# A nanobody against ubiquitin-related modifier 1

The target was ubiquitin-related modifier 1 from Aspergillus oryzae.

Target sequence: MTTDTEINPESARPEAHGSLSVTVEFTGGLEMLFSNERKHSVTLPARLSDGGRPSISFLLEYLVKNVMKDERKELFMLEDNVRPGILVLINDADWELEGEEKYELQPADNIVFVSTLHGG

Starting nanobody, numbered sequentially along the chain: EVQLVESGGGVVQPGGSLRLSCAASGFTLDDYTLYWYRQAAGIERELIAAIKRSGKPLYVDSVKGRFTISRDNSENTMYLQMNSLRAEDTGLYYCARSGLGPRYRRRSGGGGMSWGQGTLVTVSS

Predicted structure:
Amino acid sequence: MTTDTEINPESARPEAHGSLSVTVEFTGGLEMLFSNERKHSVTLPARLSDGGRPSISFLLEYLVKNVMKDERKELFMLEDNVRPGILVLINDADWELEGEEKYELQPADNIVFVSTLHGG
Amino acid sequence: EVQLVESGGGVVQPGGSLRLSCAASGFTLDDYTLYWYRQAAGIERELIAAIKRSGKPLYVDSVKGRFTISRDNSENTMYLQMNSLRAEDTGLYYCARSGLGPRYRRRSGGGGMSWGQGTLVTVSS
């Protein structure tokens, strides 16, 4: 039963151009920047305004703007990319095998960010 | 046909050392990022160390300075040297090879991350 009359604007969503949902995980201490939660469900537009598809680069900006609850953005991003020392896995593959920040997201992708430090 | 077999786990006192080995077959070590994960009771498996294809090692903060990841391509074996062990280091330790990603999910190959069976490390006084 759908009831959306006389309700606040939250029930009247803007028209969708399609959306995709991905799971984002933060470990190695990064979870502290994101409400101390390891796993997050994230819904993104399937198409950007320029007609392109969302990439990891888009996801990074989205996470900082909409999901991060800590003001220390430099612990996650430096300039336009993840801080050096953050490992990124895309569906169990090191993102260096998938095109890094240019990888185009697919529905139900699992993206893992792990804070690491240089060992040597 | 990809296989990873861990060994070297055991019981050790706090402050002690262990060296874990991960013998690999069916692939070449330096073609993939390799990982060590651990799983303590009641907790999800967590990545603790990685060695990139370049040989660059990476560690989570809780093990940095105490653990050393390395690989020997001639023996197709990865290692984790664990020093200054603490009670919180107790758990099952798994080695893993990165997956190939969704573009390579074919009927005859590739797939997700490949795991070993785990080797138990117990640090107790």

All structures and binding effects described here came from computation, not measurement.

## The CDR loops and target residues 87 to 106

The first mutant changed glycine 101 to proline and proline 102 to arginine in the binder's CDR3. Gly101 had only grazed target Ala93 and Glu98, and Pro102 target Asn91, Glu98 and Tyr103. In the prediction, this variant behaved as a greatly improved binder, and it became the incumbent, the design to build on. Pro101 rested against target Leu97 and Glu98, while Arg102 made a backbone hydrogen bond to that glutamate and touched target Gln106. Binder Ser98, Arg103 and Arg105 gained bonds to the target's backbone, suggesting that the pair reseated the whole loop.

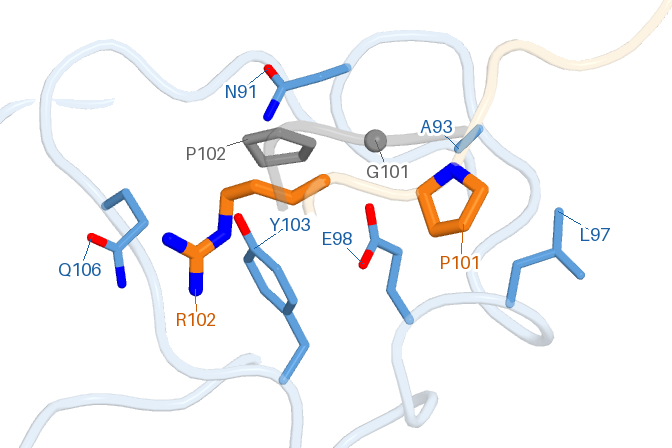
Glycine 101 to proline and proline 102 to arginine, with old side chains gray, new ones orange, and target residues including Leu97, Glu98 and Gln106 blue. These views use one predicted model apiece and draw its polar contacts as dashes; some don't hold up in repeat predictions, and the text doesn't count them.

Next came tyrosine 35 to arginine in CDR1 and methionine 113 to alanine in CDR3. Tyr35 had lain against target Leu87 and Leu89, and Met113 against target Asp92. On this prediction, the pair would make binding weaker. Arg35 kept Leu89 and bonded to Asp92's backbone but lost Leu87, while Ala113 hardly reached Asp92. Poorer nonpolar packing was a plausible cause.

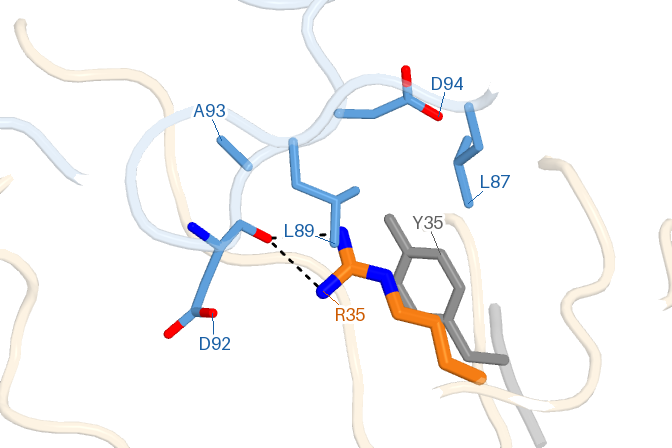
Tyrosine 35 to arginine, beside target Leu87, Leu89 and Asp92.

Arginine 53 to methionine in CDR2 accompanied glycine 99 to isoleucine in CDR3. Arg53 had touched target Leu97 and formed a salt bridge with target Glu96, and Gly99 had bonded backbone to backbone with target Asp92. With these mutations, the complex was predicted to form far less readily. No reliable binding geometry emerged, so lost charge pairing and crowding remained guesses.

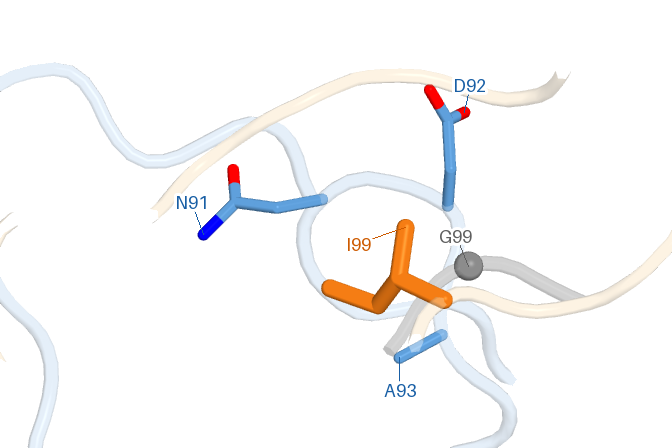
Glycine 99 to isoleucine, with target Asn91, Asp92 and Ala93.

Another mutant combined lysine 56 to glutamine, at a CDR2 contact with target His118, and glycine 99 to phenylalanine, at the bond to target Asp92. This amounted to a large downgrade in predicted binding. Gln56 hydrogen-bonded to His118 and Phe99 kept the backbone bond, but binder Ser98 and Pro101 lost contacts with target Asp94 and Glu98, respectively. Both bulky replacements of Gly99 had fared badly, hinting that the loop needed glycine's size or flexibility, although neither was tested alone.

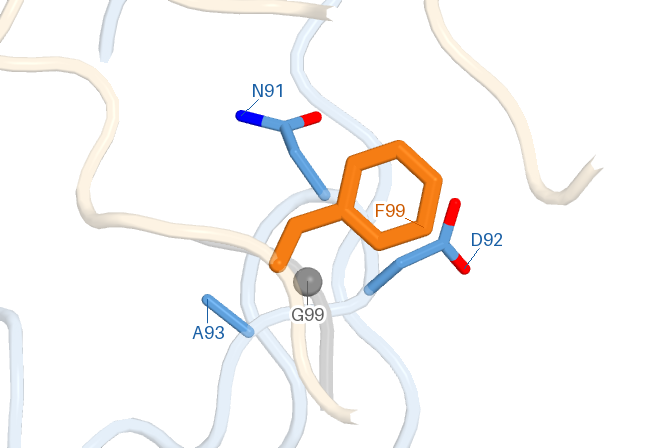
Glycine 99 to phenylalanine, beside target Asn91, Asp92 and Ala93.

Threonine 33 to tyrosine in CDR1 came with arginine 105 to asparagine in CDR3. Thr33 had hydrogen-bonded to target Asp94, and Arg105 to the backbone of target Asn91. The modelled variant behaved as a severely compromised binder. Tyr33 reached target Glu96, but Asn105 held no lasting contact, and binder Tyr35 and Leu47 came away from target Leu89 and Leu87. The large ring may have displaced its neighbours, or the shorter asparagine may have released CDR3.

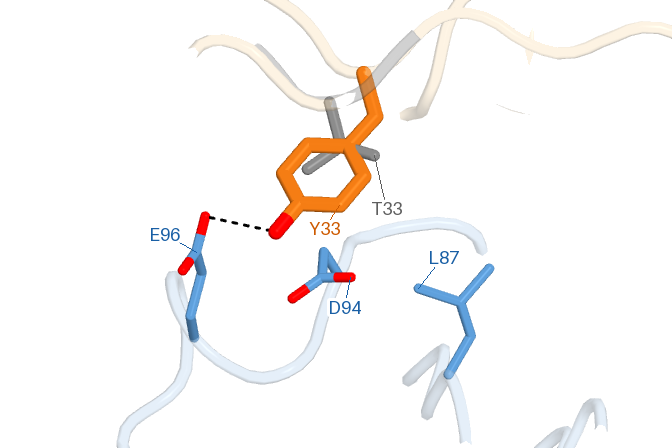
Threonine 33 to tyrosine, near target Leu87, Asp94 and Glu96.

## The target's tail and positions along CDR3

Proline 57 to arginine in CDR2 was paired with serine 98 to glutamate in CDR3. The old residues had bonded to the backbones of target Gly119 and Asp94, respectively. By the computation, the pair would make binding stronger, and this mutant became the incumbent. Both bonds persisted, but binder Glu98 sat near the like charge of Asp94, and binder Thr33 and Tyr35 lost contacts. The contacts did not explain the gain.

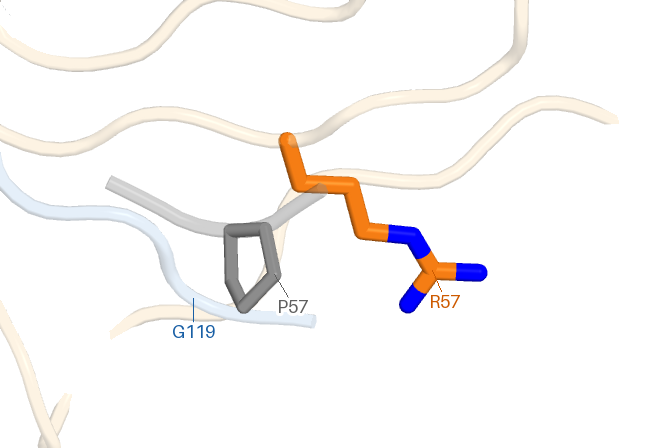
Proline 57 to arginine, beside target Gly119.

The next mutations were lysine 56 to glutamate, against target His118, and tyrosine 104 to glutamate, at a CDR3 position with no stable contact. After these changes, the complex was expected to form about as readily, so the incumbent stayed. Glu56 hydrogen-bonded to His118 and Glu104 remained free. Gains and losses elsewhere may have cancelled.

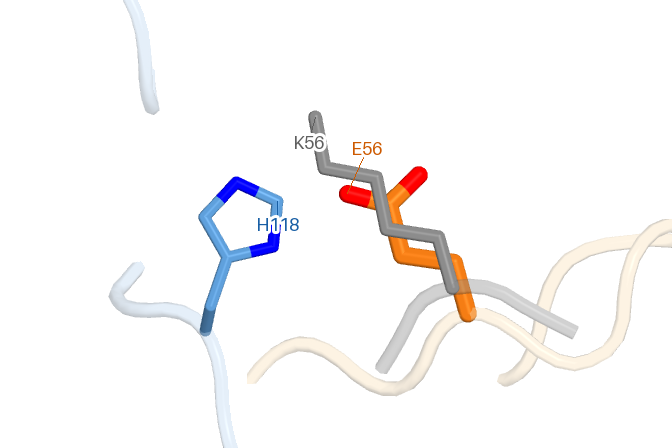
Lysine 56 to glutamate, beside target His118.

Arginine 106 to valine and arginine 107 to serine replaced CDR3 residues that had no settled partner on the target. This was best read as neutral for predicted binding. Neither replacement engaged the target, suggesting that these positive charges were dispensable.

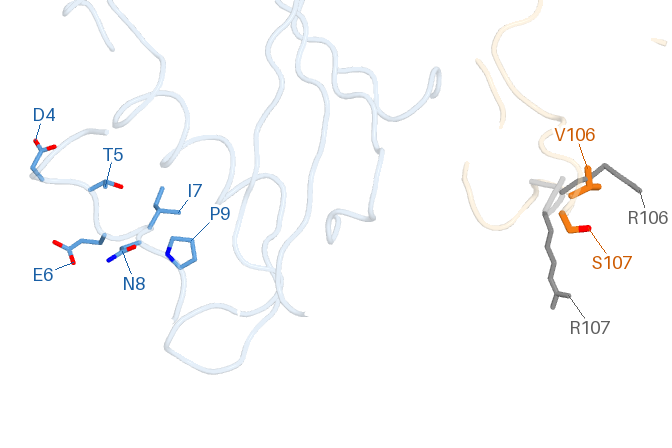
Arginine 106 to valine and arginine 107 to serine, with target Asp4 through Pro9.

Tyrosine 59 to isoleucine in CDR2 came with tyrosine 104 to leucine. Tyr59 had touched target Gly119 and bonded backbone to backbone with target Leu117, while Tyr104 was unengaged. The computed variant behaved as a binder roughly equivalent to the incumbent. Ile59 kept the bond and leaned on target Gly120, and Leu104 found no partner. A main-chain bond probably tolerated the change of side chain.

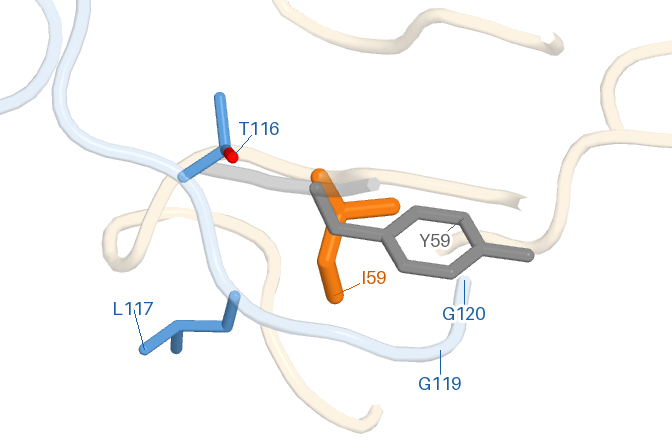
Tyrosine 59 to isoleucine, among target Thr116, Leu117, Gly119 and Gly120.

Arginine 106 to valine returned with arginine 107 to proline, again replacing unengaged residues. On this prediction, the mutations would leave binding little different. Neither made a lasting contact, and although binder Glu98 lost its bond to target Asp94, this stretch apparently accepted even a rigid proline.

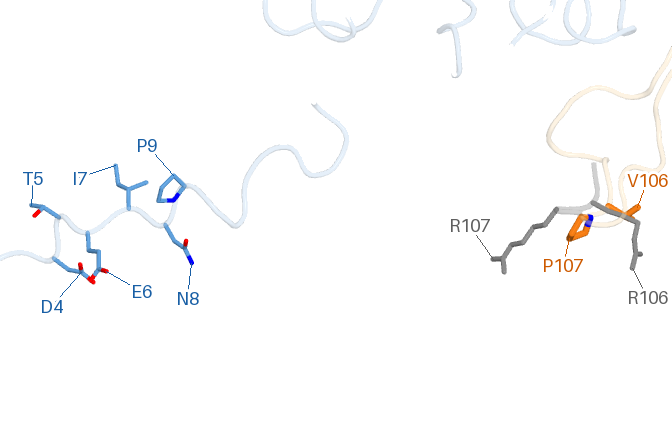
Arginine 106 to valine and arginine 107 to proline, with target Asp4 through Pro9.

Tyrosine 104 to glutamate and arginine 106 to glutamate put negative charges where neither old residue had held the target. With this pair, the complex was predicted to form slightly more readily, and the mutant became the incumbent. Neither glutamate made a stable contact, though binder Tyr35 regained target Leu89. Any benefit was presumably indirect, perhaps through reduced repulsion within the arginine-rich loop.

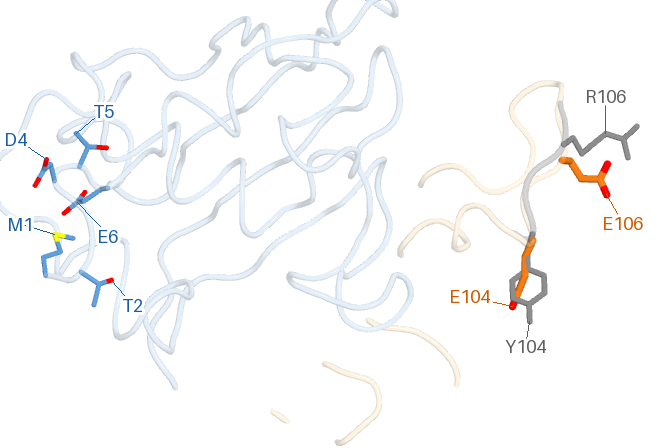
Tyrosine 104 to glutamate and arginine 106 to glutamate, with target Met1, Thr2 and Asp4 through Glu6.

Lysine 56 to glutamate, facing target His118, was then tried with arginine 107 to glycine, at a free position. The pair counted as neutral for modelled binding. Glu56 again bonded to His118, Gly107 stayed unengaged, and binder Arg102 gained a hydrogen bond to target Gln106. Position 56 seemed to accept either charge.

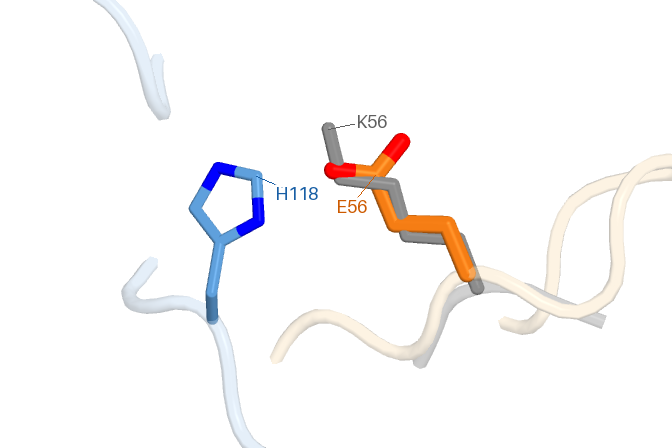
Lysine 56 to glutamate, next to target His118.

## Around target Asp94

Glutamate 98 to serine and arginine 102 to proline restored starting residues. Binder Glu98 had bonded to target Asp94's backbone, and Arg102 had engaged target Glu98 and Gln106. In the model, this variant behaved as a badly compromised binder. Ser98 and Pro102 only brushed the target, and binder Lys52 lost its salt bridge to target Glu96. CDR3 had probably loosened, though this mutant could not apportion the blame.

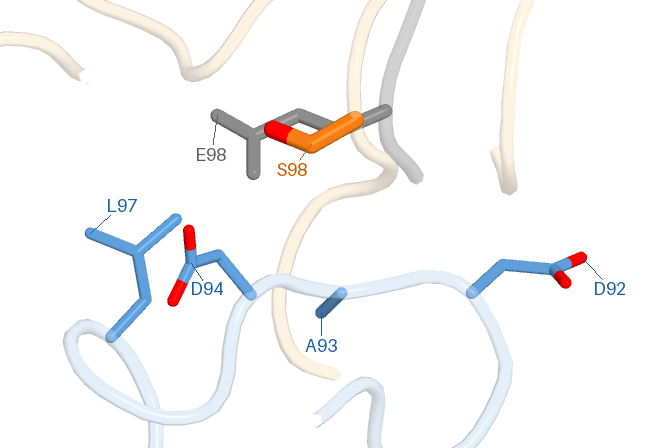
Glutamate 98 to serine, near target Asp92, Asp94 and Leu97.

Glutamate 98 to serine was next combined with lysine 56 to glutamate, altering the contacts with target Asp94 and His118. As computed, these mutations would make binding weaker. Ser98 kept the bond to Asp94's backbone and Glu56 bonded to His118, so the contacts offered no clear reason. Because Glu56 had been tolerated before, losing binder Glu98 was the likelier cause. The steeper fall in the preceding mutant suggested that Arg102 mattered too.

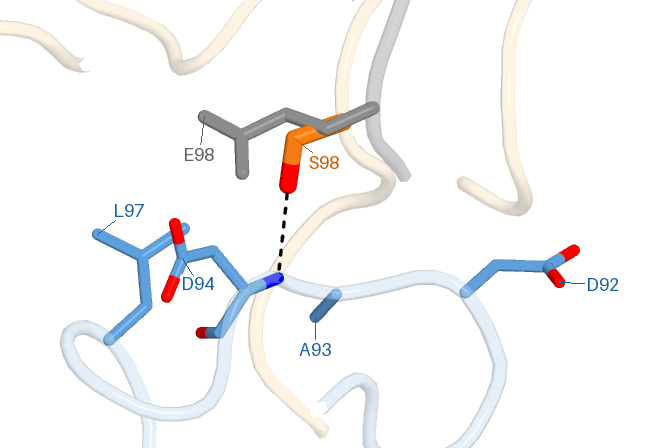
Glutamate 98 to serine, with target Asp92, Ala93, Asp94 and Leu97.

Threonine 33 to serine accompanied arginine 107 to glycine. Thr33 by now only skimmed target Asp94, and Arg107 had no regular partner. With both changes, the complex was expected to form about as readily. Ser33 likewise skimmed Asp94 and Gly107 stayed free, suggesting that a small residue sufficed at position 33.

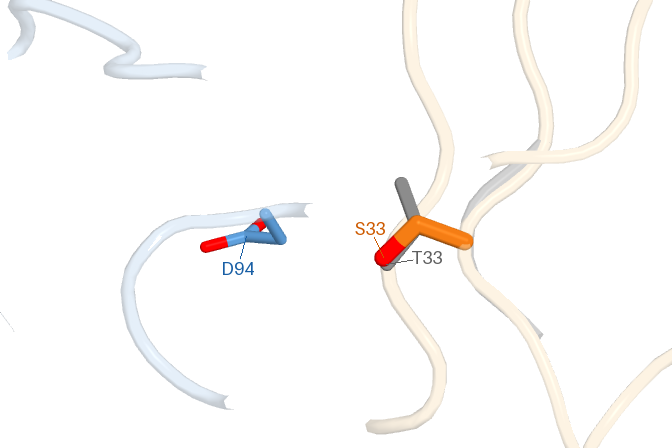
Threonine 33 to serine, beside target Asp94.

## The whole interface

The best design carried Arg57, Glu98, Pro101, Arg102, Glu104 and Glu106. It was predicted to bind far better than the starting nanobody, with a confidently modelled interface.

Final sequence: EVQLVESGGGVVQPGGSLRLSCAASGFTLDDYTLYWYRQAAGIERELIAAIKRSGKRLYVDSVKGRFTISRDNSENTMYLQMNSLRAEDTGLYYCAREGLPRRERERSGGGGMSWGQGTLVTVSS

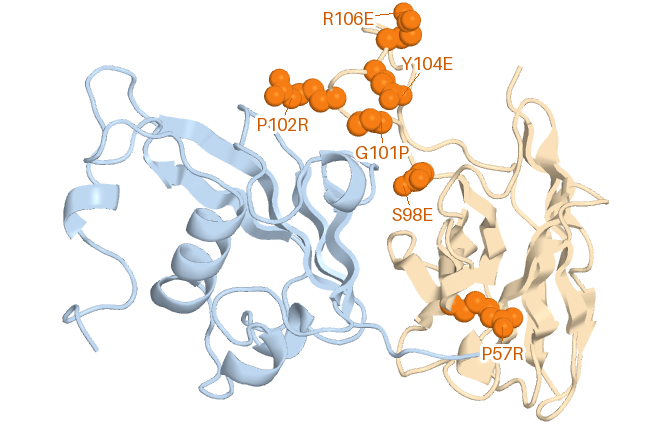
The final complex, with the target pale blue, the binder pale orange, and side chains that differ from the start as orange spheres.

The predictions favored a binder that gripped the target's backbone in two regions. In CDR2, Arg57 and Tyr59 paired with target Gly119 and Leu117. In CDR3, Glu98, Gly99, Arg102 and Arg105 bonded to target Asp94, Asp92, Glu98 and Asn91, respectively, with Pro101 against target Leu97 and Met113 against target Asp92. Hydrophobic binder Tyr35 and Leu47 covered target Leu89 and Leu87. Complementary charges joined binder Lys52 to target Asp94 and Glu96, and binder Glu44 to target Arg38 and Lys39.

Binder positions 56, 59, 104, 106 and 107 tolerated change, with a slight predicted preference for glutamates at 104 and 106 together. With the caution that every mutation came paired, the predictions favored keeping binder Arg53, Glu98, Arg102, Arg105 and Met113, and avoiding arginine at 35 or bulky side chains at 33 and 99.